# Editing a nanobody against a UPF0033 domain-containing protein

A tryptophan on a helix is the most distinctive residue of this site, the only aromatic side chain among leucines and polar neighbours. The target is a UPF0033 domain-containing protein, and the binder is a nanobody, with residues numbered sequentially along each chain. All structures and binding changes here come from a computational model, and none is measured.

Target sequence: MATKVLDCKGLQCPQPRLKMTLESLSMKAGDILECVADCSTFETDVREWCRNSKKALLWFKNEANSTKRCQVRI

Starting nanobody: EVQLVESGGRLVRTGGSLRLSCAASGFTYDIVLFGWFRQAPGKEREVVAAIVLSFGETTHASFVKGRFTISRDNAKNTVYLQMNSLKPEDTAVYYCAALDHDHLHPSGEAYYWGQGTQVTVSS

Predicted structure:
């Protein structure tokens, strides 16, 4: 099991979610993808992606300065 | 009708180069990601390279090791795979795949697939 972390602060939505899709193509089932972003629709984008692609959203949390972070199991 | 049409596959010698093209048509929504995949006889389909069109970010499989490059042109909906330093183990059917905006949100992540183009690398 490997964990990859994407720093997507400063990107406009839905760019962080698209980067997650791109990164997931090189990951194995069961690997963990973590992403941090500060754009307004990030939470909605990630939750819809996980639901539609059958990936498990492990957690989603808000941090300081409008920063949001999550982990998804691929 | 949605279509992805691969072209450029042919027989080449070891060490040779080849450029594959994929032209997309018939999409109602913008394409957001293109990928190249390959399948050798008796093996599972595997990702070779992918690109997100909105900001040009790419990924390449580790076995590519700098030999292949995915790119796009400024014309609509065309993506390329430049293949250099080809080896016999690169022999496979190469497929183009696309994800459009609709499959990103309401319909889930389902890729459209082309019919494939055969690449054969001889000794």
């Amino acid at each position: 099991m490997a964990t990859k972390v994407l720093d997507c602060k400063g990107l406009q939505c839905p760019q962080p979610r698209l980067k997650m899709t791109l990164e997931s193509l090189s990951m194995k089932a069961g690997d963990i993808l973590e992403c941090v972003a500060d754009c307004s629709t990030f939470e909605t984008d990630v939750r819809e992606w996980c639901r539609n692609s059958k990936k498990a959203l492990l957690w989603f949390k808000n941090e300081a300065n409008s920063t949001k972070r999550c982990q998804v199991r691929i | 009708e949605v279509q992805l049409v691969e072209s450029g596959g042919r027989l080449v010698r070891t060490g040779g180069s080849l450029r594959l093209s994929c032209a997309a048509s018939g999409f109602t929504y913008d394409i957001v990601l293109f990928g190249w995949f390959r399948q050798a006889p008796g093996k599972e389909r595997e990702v070779v390279a992918a690109i997100v069109l909105s900001f040009g970010e790419t990924t390449h499989a580790s076995f590519v090791k700098g030999r292949f490059t995915i790119s796009r042109d400024n014309a609509k909906n065309t993506v390329y795979l430049q293949m250099n330093s080809l080896k016999p183990e690169d022999t496979a059917v190469y497929y183009c795949a696309a994800l459009d905006h609709d499959h990103l949100h309401p319909s889930g992540e389902a890729y459209y697939w082309g019919q494939g183009t055969q690449v054969t690398v001889s000794s």

## Glu109 to Asn

Changing Glu109 to Asn in CDR3 leaves predicted binding about the same. Neither version can be placed reliably on the target, so there are no contacts to compare. The starting design remains the current lead.

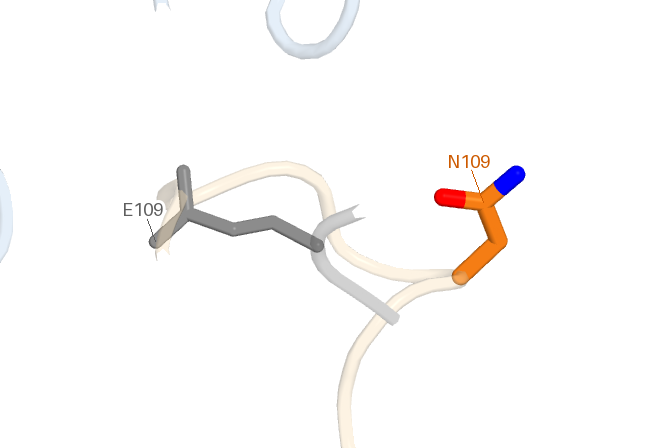
Glu109 to Asn, with the old binder laid onto the new pose, the old side chain gray and the new one orange; target residues, blue in close-ups, are too distant to appear. Dashes in these pictures mark polar contacts in a single prediction; only those that persist from model to model count as bonds in the text.

## Val52 to Ile

With Val52 to Ile in CDR2, the nanobody is predicted to bind more tightly. A defined pose appears, with Ile52 against the target's Leu18, Lys19 and Leu22. The extra carbon probably helps fill the space between these helical side chains. This variant becomes the current lead.

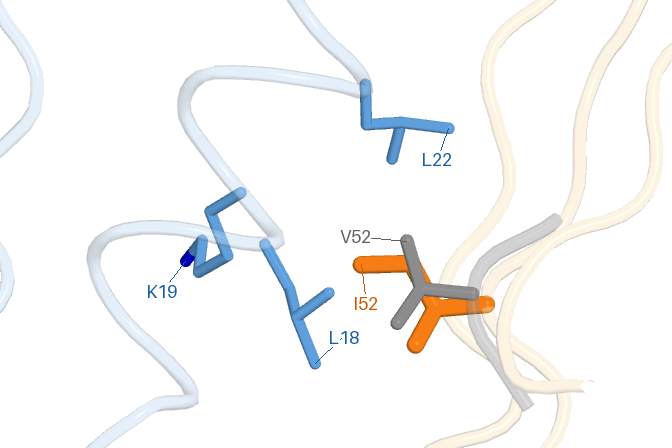
Val52 to Ile, with target Leu18, Lys19 and Leu22.

## Ile52 to Ala and His103 to Glu

Pairing Ile52 to Ala with His103 to Glu in CDR3 has a negative predicted effect, and neither is kept. The pose becomes uncertain again. His103 has no consistent partner, so the loss of isoleucine's packing is the likelier cause, though the added charge may contribute.

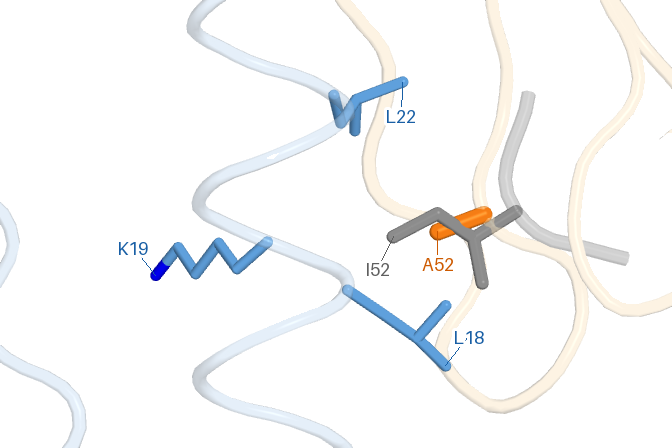
Ile52 to Ala, with target Leu18, Lys19 and Leu22.

## Glu57 to Lys and Tyr111 to Ile

Glu57 to Lys in CDR2, with Tyr111 to Ile in CDR3, is about level by the score, so the current lead stands. Glu57 forms a salt bridge with target Lys19 and rests on Leu22, whereas Lys57 only grazes Leu11 and Gln15. Ile111 sits against target Leu25, which the tyrosine merely brushes.

As the pose moves, binder Phe37 meets target Leu22 and binder Glu44 pairs with target Lys28. Meanwhile, Val47 leaves target Leu25, and Ile52 leaves target Lys19 and Leu22. The gains and losses may cancel.

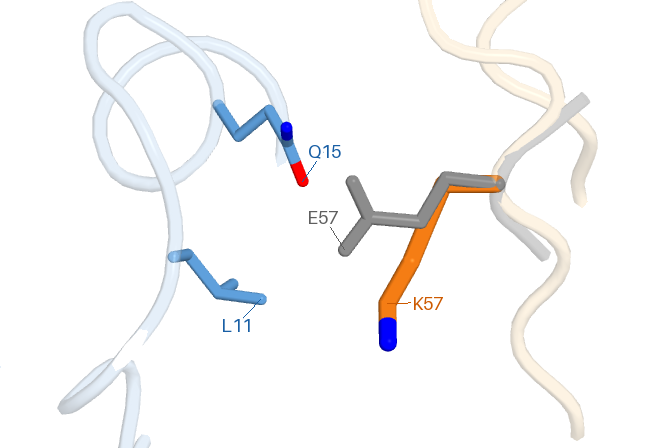
Glu57 to Lys, with target Leu11 and Gln15 and the old binder laid onto the new pose.

## Phe55 to Gly and Leu99 to Thr

The variant with Phe55 to Gly in CDR2 and Leu99 to Thr in CDR3 is predicted to bind more weakly and is dropped. In the current lead, Phe55 lies against target Gln15, and Leu99 skims target Arg17 and Thr21. Both edits remove nonpolar surface, which may explain why no reliable pose remains.

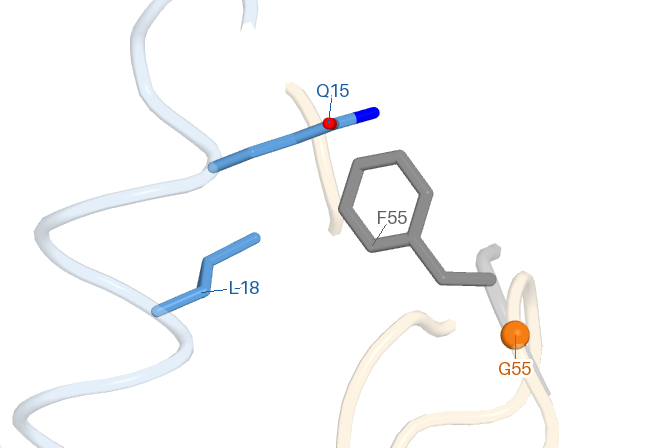
Phe55 to Gly, with target Gln15 and Leu18.

## Ala50 to Val and Glu109 to Asp

Ala50 to Val in CDR2 plus Glu109 to Asp is far inferior by the score, and both are discarded. The variant has no settled pose. Aspartate may be too short to keep Glu109's hydrogen bond to target Trp49, or valine may crowd target Leu22 and Leu25, which Ala50 just reaches.

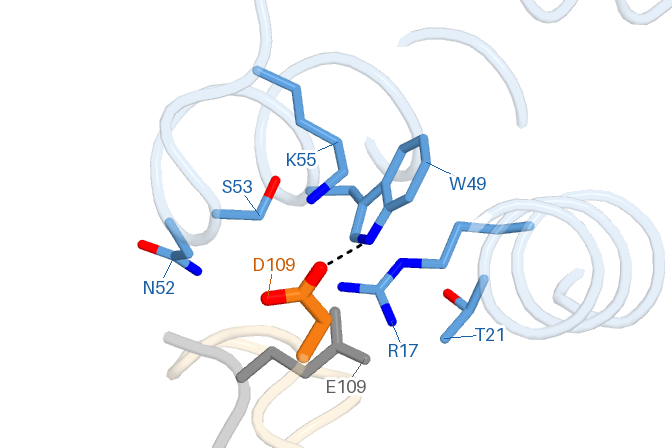
Glu109 to Asp, with target residues including Arg17, Trp49 and Asn52.

## Val32 to Gln

The predicted effect of Val32 to Gln in CDR1 is positive, and the edit is carried forward. The pose shifts, but both side chains lie against target Leu18, so the contacts do not explain the gain.

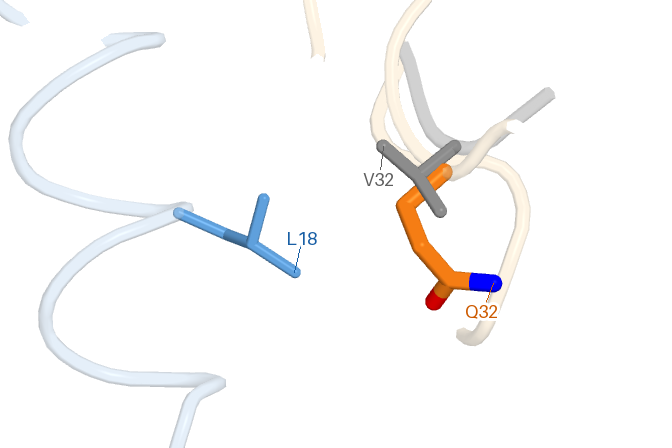
Val32 to Gln, with target Leu18.

## Ala50 to Gly and Thr58 to Asn

Two CDR2 edits, Ala50 to Gly and Thr58 to Asn, weaken predicted binding and are not kept. Position 50 loses its light contact with target Leu25, and position 58 its light contact with Leu22. The binder also moves, taking Phe55 off target Lys19. These losses may add up, or glycine may loosen the start of the loop.

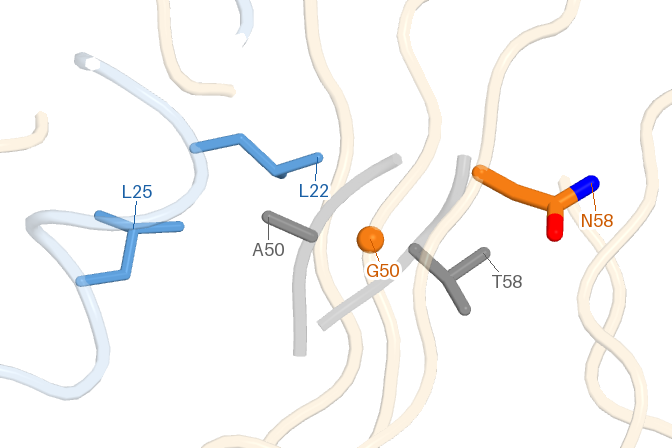
Ala50 to Gly and Thr58 to Asn, with target Leu22 and Leu25.

## Leu33 to Asp and Glu57 to Arg

With Leu33 to Asp in CDR1 and Glu57 to Arg, the nanobody is predicted to bind far more weakly, so the current lead stays. Before the edits, Leu33 rests on target Thr21 and Glu57 pairs with target Lys19; afterwards the pose is unresolved. Since the earlier Lys57 variant tolerates a positive charge, suspicion falls more on the carboxylate at packing position 33, though neither edit is isolated.

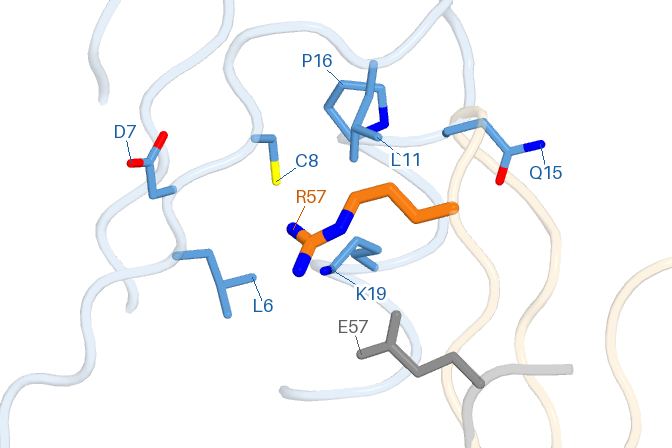
Glu57 to Arg, laid onto the earlier design's pose, with target residues including Leu11, Gln15 and Lys19.

## Leu53 to Pro and His105 to Phe

Leu53 to Pro in CDR2 with His105 to Phe in CDR3 is superior by the score and becomes the current lead. His105 only brushes target Asn52, while Phe105 nestles against Arg17, Trp49 and Asn52. In the adjusted pose, Leu33 gains target Leu18 and Leu25, and Thr59 hydrogen-bonds to target Ser26.

A nonpolar ring plausibly suits the tryptophan and the arginine's long side chain. Position 53 has no regular target contact before or after, but proline could help by shaping CDR2, so the gain belongs to the pair.

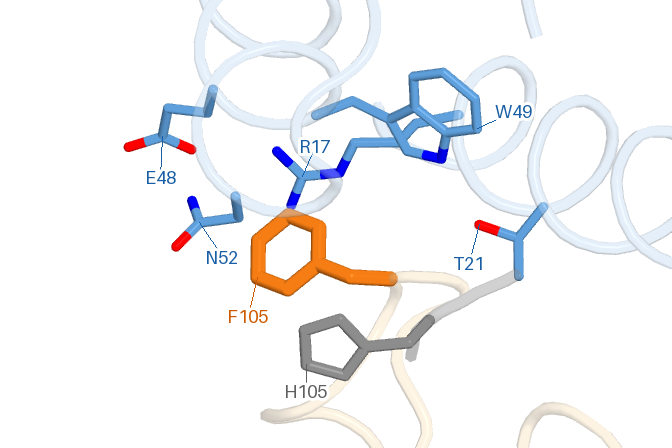
His105 to Phe, with target residues including Arg17, Trp49 and Asn52 and the old binder laid onto the new pose.

## Ser54 to Ile and Glu57 to Ser

Predicted binding is essentially unchanged by Ser54 to Ile and Glu57 to Ser in CDR2, and the pair is not adopted. Neither residue at 54 engages the target. Ser57 gives up the salt bridge to target Lys19 and most contact with Leu22, but it also removes a negative charge near target Glu23, which may compensate.

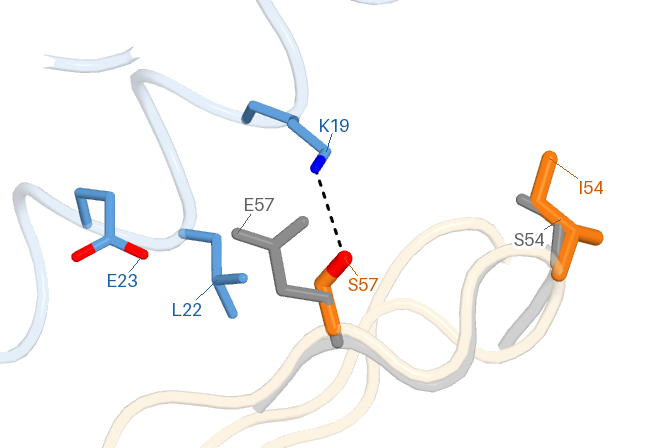
Glu57 to Ser and Ser54 to Ile, with target Lys19, Leu22 and Glu23.

## Ile52 to Tyr and Pro106 to Asn

Ile52 to Tyr, together with Pro106 to Asn in CDR3, has a strongly negative predicted effect and is set aside. Pro106 fits against target Thr21, Trp49 and Ser53, whereas Asn106 only grazes Asn52. Tyr52 keeps target Leu18 and Leu22 and hydrogen-bonds to the Leu18 backbone.

The pose shifts, giving binder Phe55 and Leu104 new contacts but pulling Leu33 off target Leu18, Leu22 and Leu25. The lost nonpolar packing seems to outweigh the gains, and either edit could be responsible.

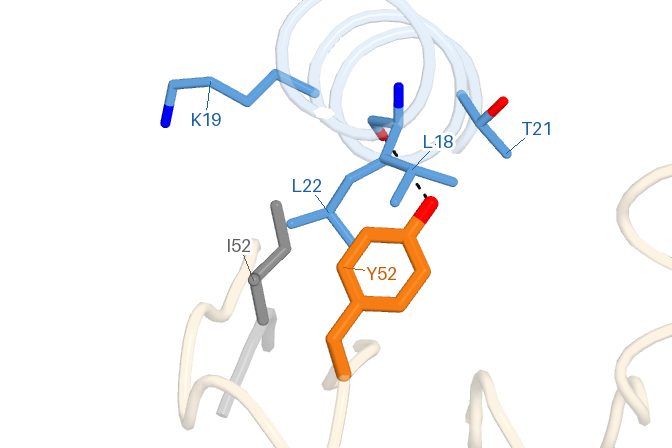
Ile52 to Tyr, with target Leu18, Lys19, Thr21 and Leu22.

## Ile51 to Tyr and Leu104 to Glu

Combining Ile51 to Tyr in CDR2 with Leu104 to Glu in CDR3 makes predicted binding much weaker, and both are dropped. In the current lead, Ile51 just reaches target Leu22, and the Leu104 backbone hydrogen-bonds to target Thr21. The variant cannot be placed with confidence. Glutamate could make the same backbone bond, so its charge or the tyrosine's bulk may be the problem.

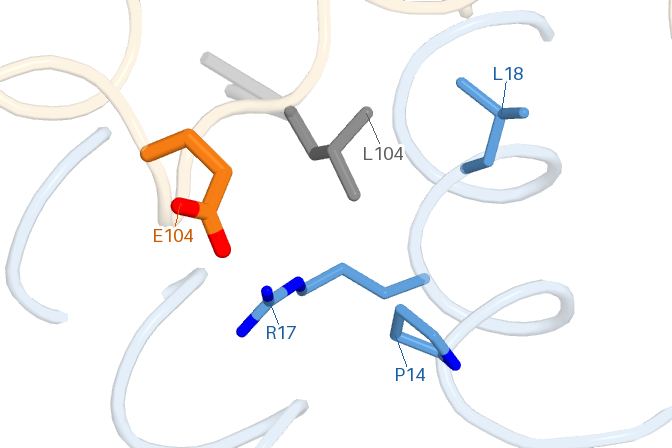
Leu104 to Glu, laid onto the earlier design's pose, with target Pro14, Arg17 and Leu18.

## Ser54 to Ile and Gly108 to Pro

The variant carrying Ser54 to Ile and, in CDR3, Gly108 to Pro is predicted to bind more tightly and becomes the current lead. Neither position holds a target contact before or after, but binder Ser107 gains a hydrogen bond to the backbone of target Asn52. Proline may stiffen the loop in a shape that presents its neighbour, although a contribution from Ile54 cannot be excluded.

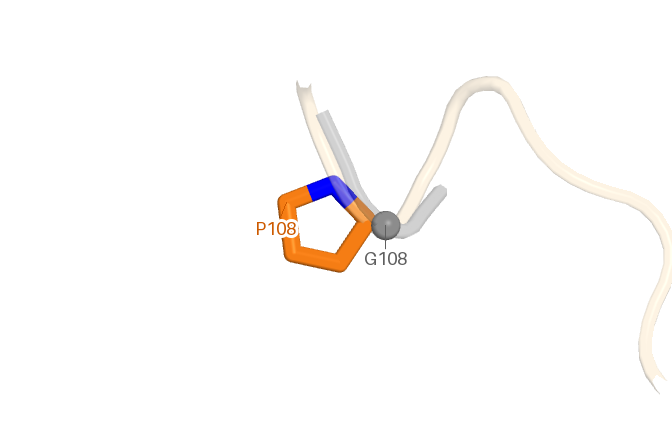
Gly108 to Pro, with no target residue near enough to be drawn.

## Pro106 to Gly

On its own, Pro106 to Gly is far inferior by the score, so proline stays. Packing against target Thr21, Trp49 and Ser53 disappears, as does the hydrogen bond from binder Ser107. The proline ring probably supplies both a contact surface and a restraint on the loop.

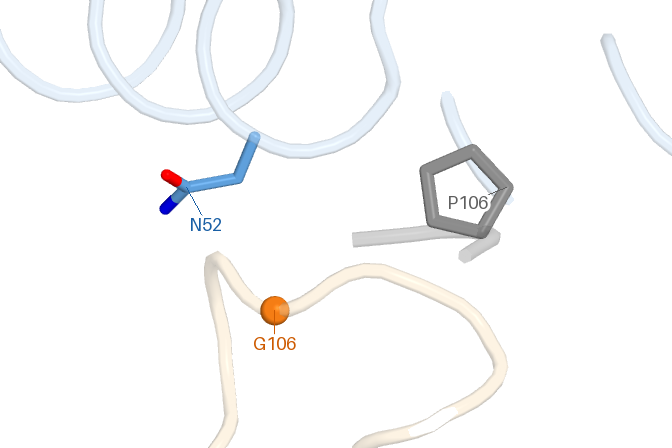
Pro106 to Gly, with target Asn52 and the old binder laid onto the new pose.

## His103 to Ser and Pro106 to Ala

For His103 to Ser with Pro106 to Ala, the predicted effect is negative, and neither is kept. Position 103 still has no consistent partner. Ala106 loses target Thr21 and Trp49 and only skims Ser53 and Lys55, suggesting that a methyl group cannot fully replace the ring.

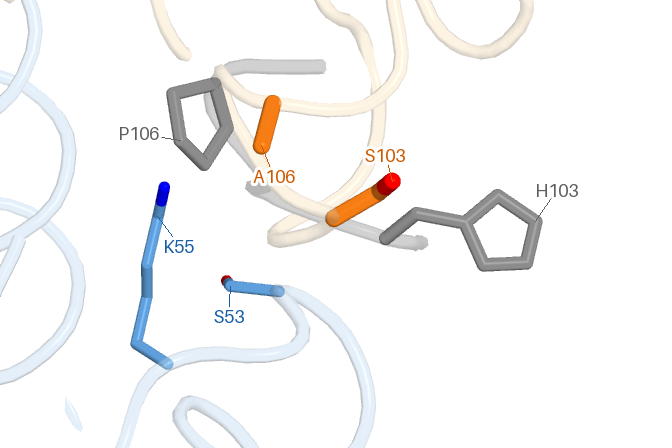
Pro106 to Ala and His103 to Ser, with target Ser53 and Lys55 and the old binder laid onto the new pose.

## The final design

The best design carries Val32 to Gln, Val52 to Ile, Leu53 to Pro, Ser54 to Ile, His105 to Phe and Gly108 to Pro. It is predicted to bind far more tightly than the start, with a confidently modelled interface.

Final nanobody: EVQLVESGGRLVRTGGSLRLSCAASGFTYDIQLFGWFRQAPGKEREVVAAIIPIFGETTHASFVKGRFTISRDNAKNTVYLQMNSLKPEDTAVYYCAALDHDHLFPSPEAYYWGQGTQVTVSS

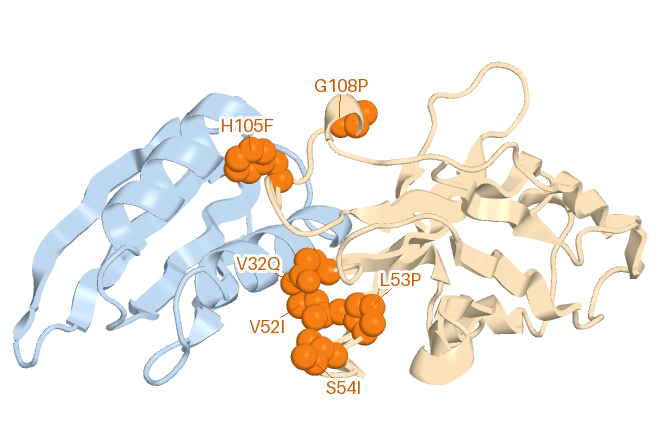
The final complex, with the target pale blue, the binder pale orange and side chains that differ from the start as orange spheres.

## What this target wants

The predictions favor nonpolar packing on two patches. The target's Leu18, Leu22 and Leu25 suit medium-sized aliphatic side chains, chiefly binder Leu33 and Ile52, flanked by Gln32, Thr59 and framework Val47, with Phe55 on target Gln15. Around target Trp49, they favor phenylalanine at binder position 105 and proline at 106, with hydrogen bonds from Ser107 and the Leu104 backbone. Prolines at 53 and 108 accompany gains, perhaps by shaping the loops, while the salt bridge from Glu57 appears replaceable.

The clearest thing to avoid is removing Pro106. On the less direct evidence of paired edits, the predictions also disfavor acidic residues at binder positions 33 and 104, a much smaller or larger side chain at 52, replacing Ala50, and stripping the ring from Phe55.